Designing a small helical binder for an MgtE domain protein

The target is a magnesium transporter MgtE N-terminal domain-containing protein from Vibrio parahaemolyticus, possibly just one domain of it, with this sequence: MMIDSSQLQINRKVPHLLAEIIKAIESTEDLSFLKDYQEAQIANILESVNIAYRKRVIEAVPPEKYWTVLNLLRYDTAKHIHQSLNKELQHERLAYITDSELIIFADFLPTEFVDEYLIDQSEESVAHIQQALSYEITKWGDMPSRIF

The starting design is a minibinder of 67 residues: MSEEKERKKEFLVLRVIIFLVAYKNARRLAERYENGEISYEEYKREFKEIRREMEELLREVDEIEKQ

Modelled complex:
Amino acid sequence: MMIDSSQLQINRKVPHLLAEIIKAIESTEDLSFLKDYQEAQIANILESVNIAYRKRVIEAVPPEKYWTVLNLLRYDTAKHIHQSLNKELQHERLAYITDSELIIFADFLPTEFVDEYLIDQSEESVAHIQQALSYEITKWGDMPSRIF
Amino acid sequence: MSEEKERKKEFLVLRVIIFLVAYKNARRLAERYENGEISYEEYKREFKEIRREMEELLREVDEIEKQ
Repeated sequence: MMIDSSQLQINRKVPHLLAEIIKAIESTEDLSFLKDYQEAQIANILESVNIAYRKRVIEAVPPEKYWTVLNLLRYDTAKHIHQSLNKELQHERLAYITDSELIIFADFLPTEFVDEYLIDQSEESVAHIQQALSYEITKWGDMPSRIF
Repeated sequence: MSEEKERKKEFLVLRVIIFLVAYKNARRLAERYENGEISYEEYKREFKEIRREMEELLREVDEIEKQ
């Protein structure tokens, strides 16, 4: 695995954010300051913190950034975090999902939601989703590396 | 007319669901390879099987839609 330099720069700021999060949690302060951080910084925190803190952190992420943050996590981490939310919070975040995120995360989304999402789309949109899936499946057949 | 458009969309949605299942299976297979659980040769063999099964289902849907 090769570490690119942009990832190293993001990681240099993570210790300061981590310290602020821990301090806020221990002081029972809100985590609204997360709105001022980039999704990549938040994703790095979620990969780094104790599992007990992950729920507090992800619940404080603005709902419109939620799927972007999850898409920057390792898949198993994203799945675990999503499944840790209560069902009402999960439902609220589903309103912000895009076609590409639906494809990526379909494995842990409710089956009835995925079916209803597709039924509610226009014929043209469903055809574009089919085409994207077809291309992704073809690319995986040609990819011998761990670049998923 | 409206019934014909609705039927066409239903088959299109069914095809997408078939692609989604194949995609999910391929993702799980890729994770096993990245985690060192299977060899690259095992990955290639199982991926071809996922694709073959998907293509068979799509062909069956095509036949049903023609009726």

The site is mostly helical. Target residues L118, V126, L133, I137 and W140 offer hydrophobic surface, flanked by acidic D76, D107, E123 and E136 and by a loop containing P144 and F148. The binder lays its first helix along this surface, and its second helix meets the region from target I137 to P144.

Every structure and binding outcome here comes from computation, and none from measurement. Each trial makes one mutation in the parent, meaning the best design so far.

Trial 1 is E31D. Binder E31, in the first helix, sits near the like charge of target D76. Relative to the parent, E31D is predicted to make an equivalent binder. The shorter side chain is still acidic and still near D76, so any repulsion probably persists. The parent keeps E31.

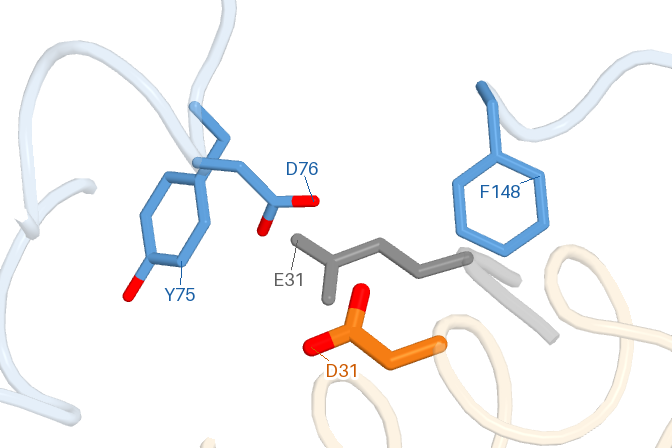
E31D beside target Y75, D76 and F148, with the old side chain in gray, the new one in orange and target residues in blue. Throughout, dashed lines are the polar contacts of just the one model drawn; the text follows the consensus of the predictions, so the two can differ.

Trial 2 is A22E. Binder A22, also in the first helix, only grazes target I137. Predicted binding stays about where it was. Glutamate reaches far enough to rest against I137, but a charged side chain is an indifferent partner for isoleucine, which may be why it earns nothing. A22 stays.

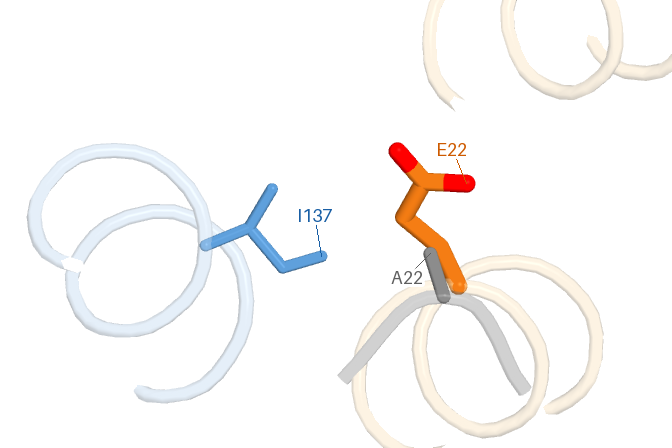
A22E with target I137.

Trial 3 is A30I, at a first-helix alanine that lies against target F148. The modelled interaction is essentially unaffected. Isoleucine meets target W140 instead, and binder Y40 gains a hydrogen bond to the backbone of target M143. Trading one aromatic neighbor for another seems to bring little, and A30 stays.

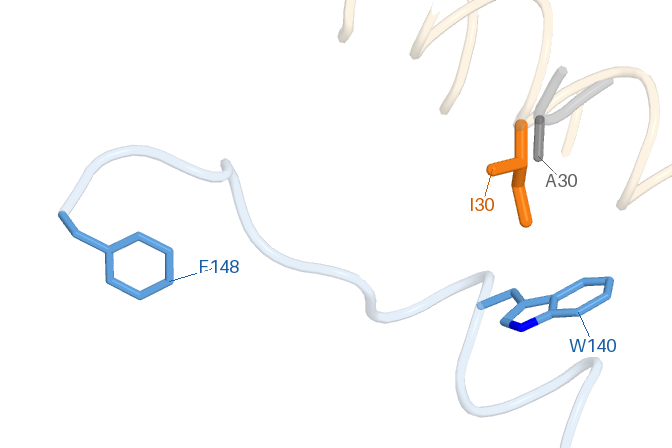
A30I with target W140 and F148.

Trial 4 is E34K. Binder E34, late in the first helix, brushes target S145 and R146. The charge reversal is predicted to give a binder on a par with the parent. Lysine lies against target F148, while binder R27 gains a hydrogen bond to the backbone of target I104 and binder A30 reaches target I147. The contacts do not explain why these additions count for so little. E34 stays.

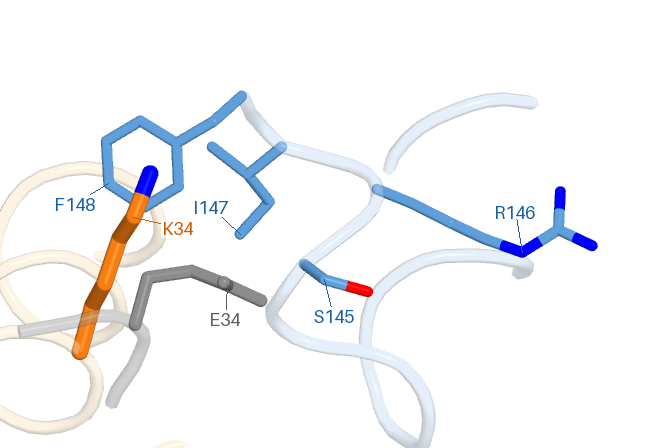
E34K with target S145, R146, I147 and F148.

Trial 5 is Y23H. Binder Y23, midway along the first helix, touches target L133, E136, I137 and W140. Predicted binding goes up. Histidine keeps L133, E136 and I137 but lets go of W140, and binder V16 loses target V126. The gain therefore does not come from added contact; a smaller polar ring may simply sit more comfortably beside acidic E136. Y23H is carried forward.

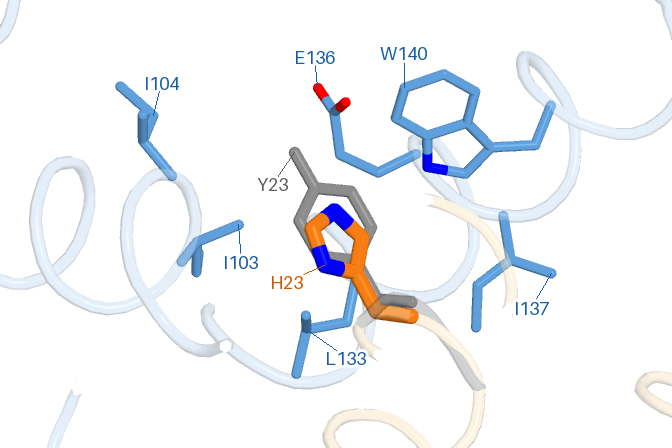
Y23H with target I103, I104, L133, E136, I137 and W140.

Trial 6 is Y40F. Binder Y40, in the second helix, hydrogen bonds to the backbone of target M143 and rests on P144 and S145. The modelled interaction suffers. Phenylalanine retains only P144. It lacks the tyrosine hydroxyl, which plausibly helps the ring settle against this loop, so the parent keeps Y40.

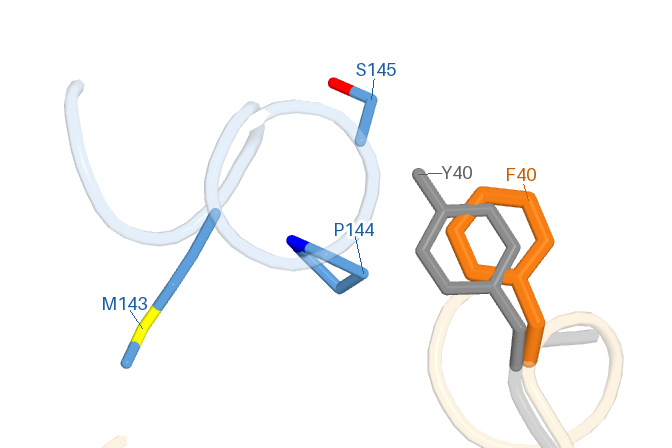
Y40F with target M143, P144 and S145.

Trial 7 is R15T. Binder R15, in the first helix, makes only glancing contact with target Q130. R15T is predicted to make a poorer binder than the parent. Threonine skims Q130 too, but contacts shift elsewhere: binder H23 loses target E136, R27 trades W140 for F148, and Y43 loses its hydrogen bond to the W140 backbone, while binder Y33 and Y43 gain P144. Threonine favors a helix less than arginine does, so the cost may be indirect. R15 stays.

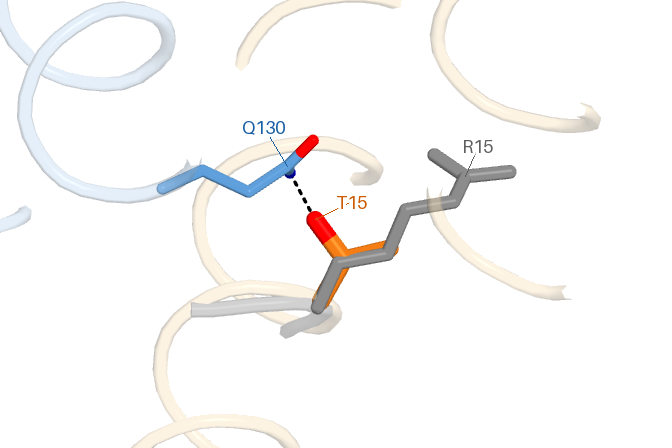
R15T with target Q130.

Trial 8 is F19V. Binder F19, in the first helix, spreads across target Q130, L133, S134 and I137. Predicted binding rises sharply. Valine touches only L133 and S134, yet binder V16 regains target V126, and binder I17 now reaches target T111 and D115. The large ring probably props the helix away from the target, and a compact side chain lets its neighbors settle in. F19V joins Y23H in the parent.

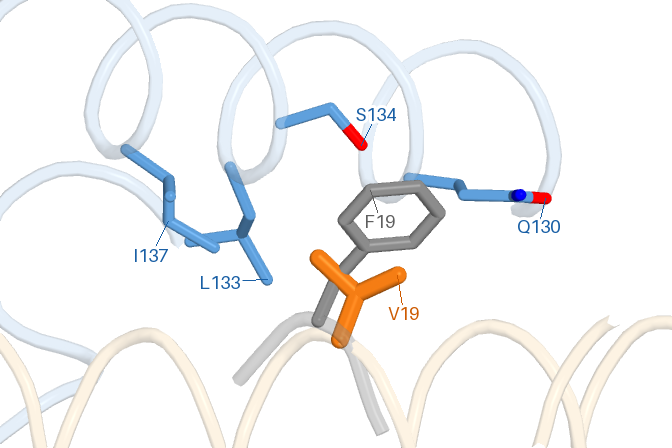
F19V with target Q130, L133, S134 and I137.

Trial 9 is L20F. Binder L20, next along the helix, nestles among target A106, T111, V114 and L133. The computed interaction weakens. Phenylalanine keeps these neighbors except T111, but binder V19 loses target S134 and binder H23 loses the hydrogen bond it now makes to target D107. Binder E31 also comes near the like charge of D107. The ring seems too bulky here, and new contacts from binder R27 and Y40 do not compensate. L20 stays.

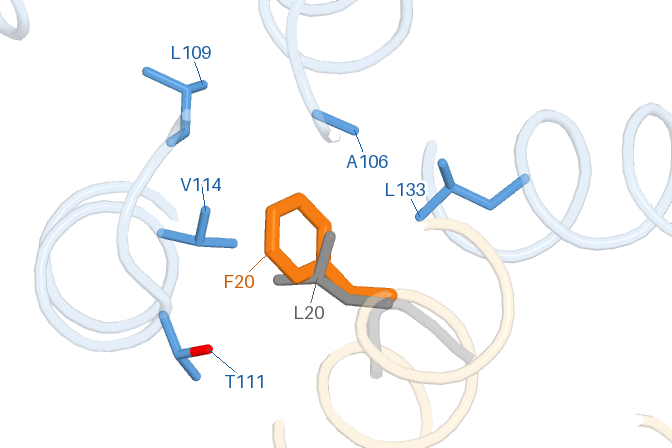
L20F with target A106, L109, T111, V114 and L133.

Trial 10 is Y43F. Binder Y43, in the second helix, hydrogen bonds to the backbone of target W140 and leans on P144. Relative to the parent, Y43F is predicted to make a much poorer binder. The ring still meets P144, but the hydrogen bond is gone and binder V16 loses target V126. Since only a hydroxyl is removed, that bond is likely an important anchor. Y43 stays.

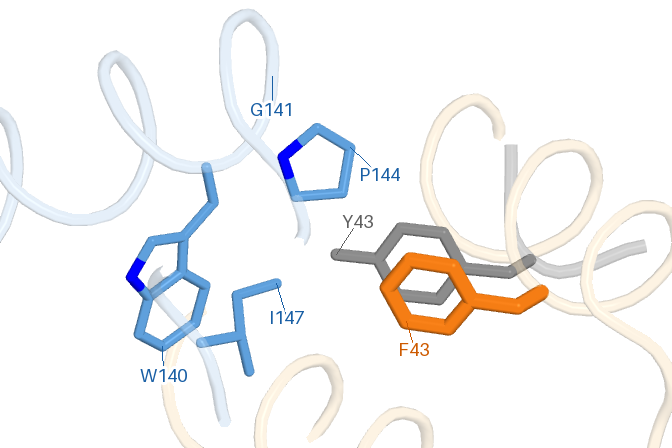
Y43F with target W140, G141, P144 and I147.

Trial 11 is Y40I. In the current parent, binder Y40 simply rests on target P144. Predicted binding goes down, and isoleucine makes no lasting contact with the target. Both replacements tried here fall short of tyrosine, which suggests that its reach and polar tip suit the loop, even though this parent shows no hydrogen bond from it. Y40 stays.

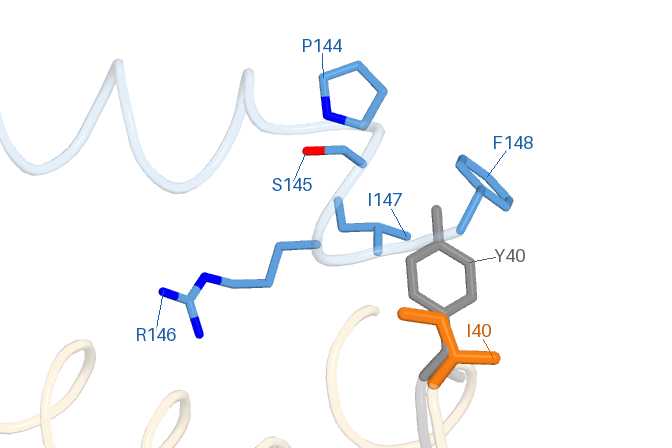
Y40I with target P144, S145, R146, I147 and F148.

Trial 12 is F47H. Binder F47, in the second helix, covers target I137, W140 and G141. The modelled interaction benefits. Histidine keeps these contacts and adds hydrogen bonds to the backbone of I137 and G141, while binder R51 comes to touch I137. A polar ring can apparently cover this patch and also satisfy backbone groups that phenylalanine cannot. The parent now carries F19V+Y23H+F47H.

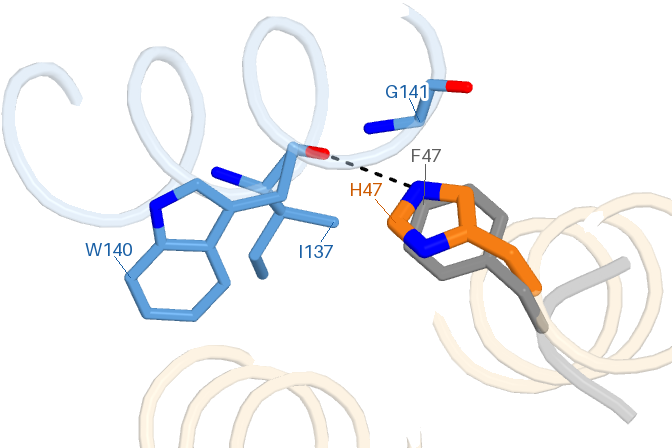
F47H with target I137, W140 and G141.

Trial 13 is H23K. Binder H23 now hydrogen bonds to target D107 and E136 and touches L133, I137 and W140. H23K is predicted to make a far weaker binder. Lysine forms a salt bridge with D107 and hydrogen bonds to the backbone of target I103 and I104, but gives up E136 and W140. Binder I17 loses target T111 and D115 and V19 loses S134, though R15 gains Q130. The long side chain may pull the helix out of position, whereas compact histidine links the two acids in place. H23 stays.

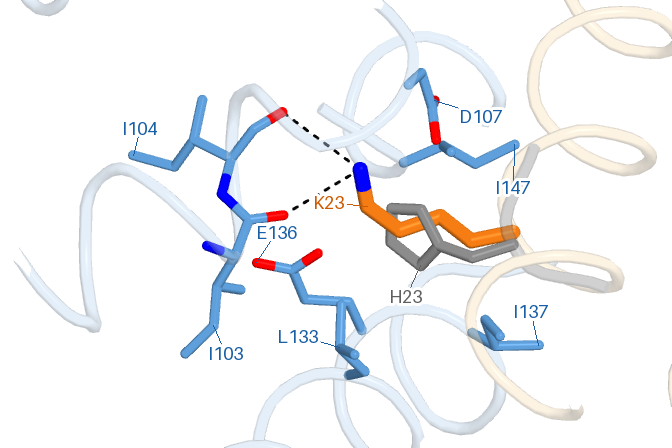
H23K with target I103, I104, D107, L133, E136, I137 and I147.

Trial 14 is K24R. Binder K24, in the first helix, hydrogen bonds to the backbone of target D107 and L109, and its own backbone also bonds to D107. Predicted binding holds steady. Arginine still reaches the D107 and L109 backbone and adds hydrogen bonds to the A106 backbone and to T111. Either long, basic side chain seems able to do the job, so K24 stays.

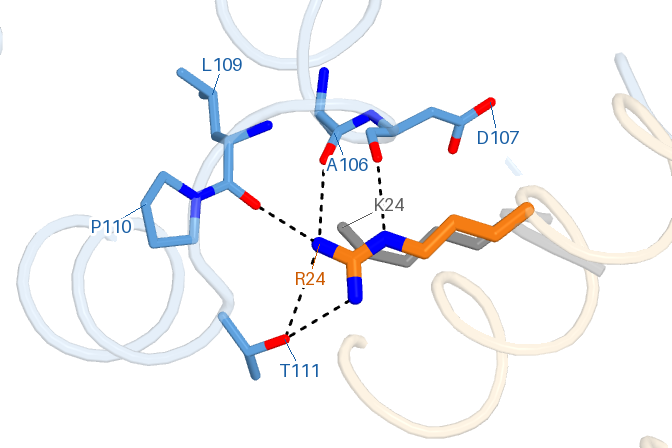
K24R with target A106, D107, L109, P110 and T111.

Trial 15 is R51Q. Binder R51, in the second helix, lies against target I137. The computed interaction is little changed. Glutamine keeps I137 and adds a hydrogen bond to target T138. Such a bond at the rim may merely replace one with water, and R51 stays.

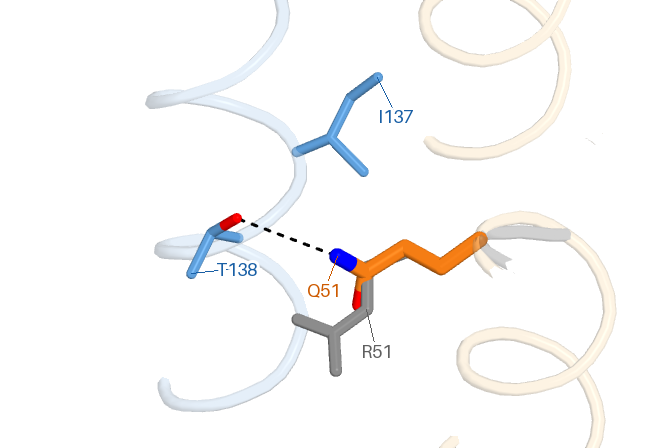
R51Q with target I137 and T138.

Trial 16 is V19L. Binder V19 touches target L133 and S134. Relative to the parent, V19L is predicted to make a much poorer binder. Leucine trades S134 for Q130, binder I17 loses target T111 and D115, and binder L20 loses V114. Binder L12 and V13 gain contacts around target V126, which suggests that the helix tilts. Like phenylalanine, leucine appears too large for this spot. V19 stays.

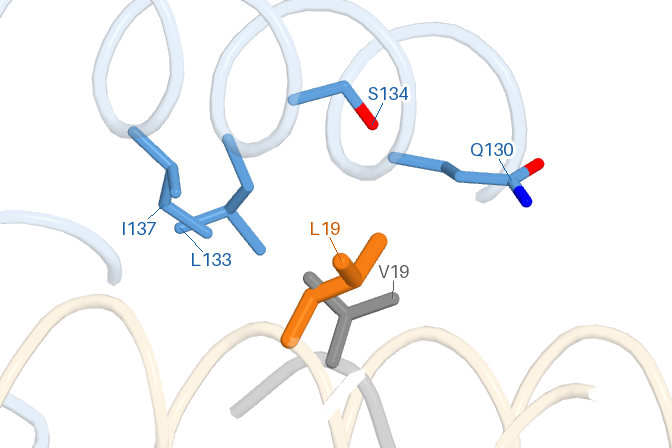
V19L with target Q130, L133, S134 and I137.

Trial 17 is K24V, at the binder lysine that hydrogen bonds to the backbone of target D107 and L109. Predicted binding falls steeply. The variant cannot be placed on the target with confidence, so no new contacts can be described. Unlike lysine and arginine, valine has neither the length nor the donor groups to reach that backbone, which is the likely cause. K24 stays.

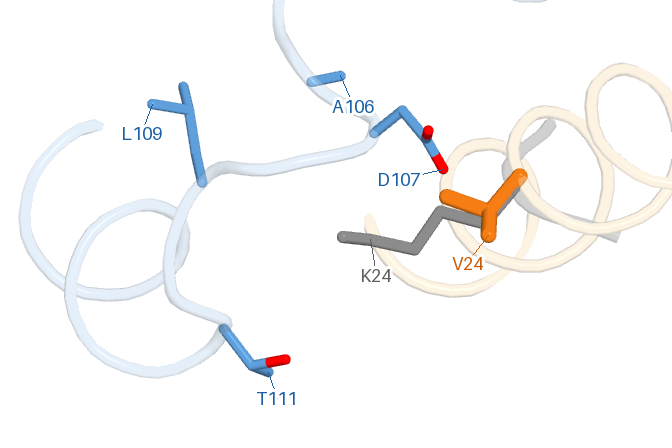
K24V with target A106, D107, L109 and T111.

The best design overall is F19V+Y23H+F47H. It is predicted to bind far better than the starting design, and its interface is modelled with confidence: MSEEKERKKEFLVLRVIIVLVAHKNARRLAERYENGEISYEEYKREHKEIRREMEELLREVDEIEKQ

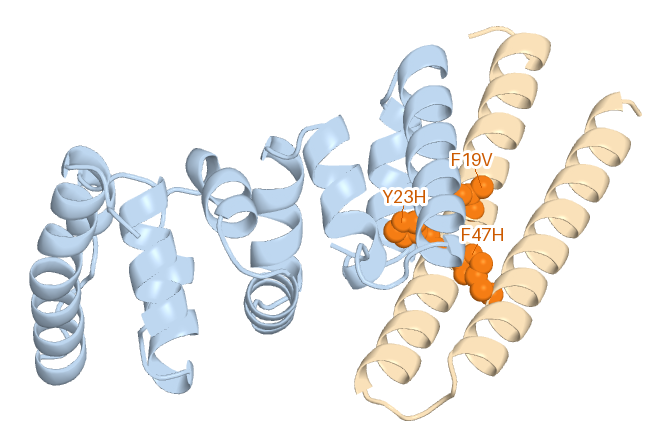
The whole final complex, with the target in pale blue, the binder in pale orange and the side chains that differ from the start as orange spheres.

For this target, the predictions favor a first helix that lies close to the surface. Binder V13, V16, V19 and L20 supply aliphatic contacts along target V114, L118, V126 and L133, with valine preferred at 19 and leucine at 20. Binder K8 pairs with target E123 and R27 with D107, although neither is mutated here. Position 23 favors histidine between target D107 and E136, and position 24 a long, basic side chain that reaches the backbone of D107 and L109. On the second helix, the predictions favor rings that can hydrogen bond: tyrosine at 43 and histidine at 47 for the target backbone from I137 to G141, and tyrosine at 40 near the P144 loop.

The changes they disfavor are added bulk at binder positions 19 and 20, lysine at 23, valine at 24, threonine at 15, and loss of the tyrosine at 40 or 43. Positions 22, 30, 31, 34 and 51 tolerate the mutations tried without predicted gain. An extra contact counts for little in these models unless the rest of the binder stays well seated.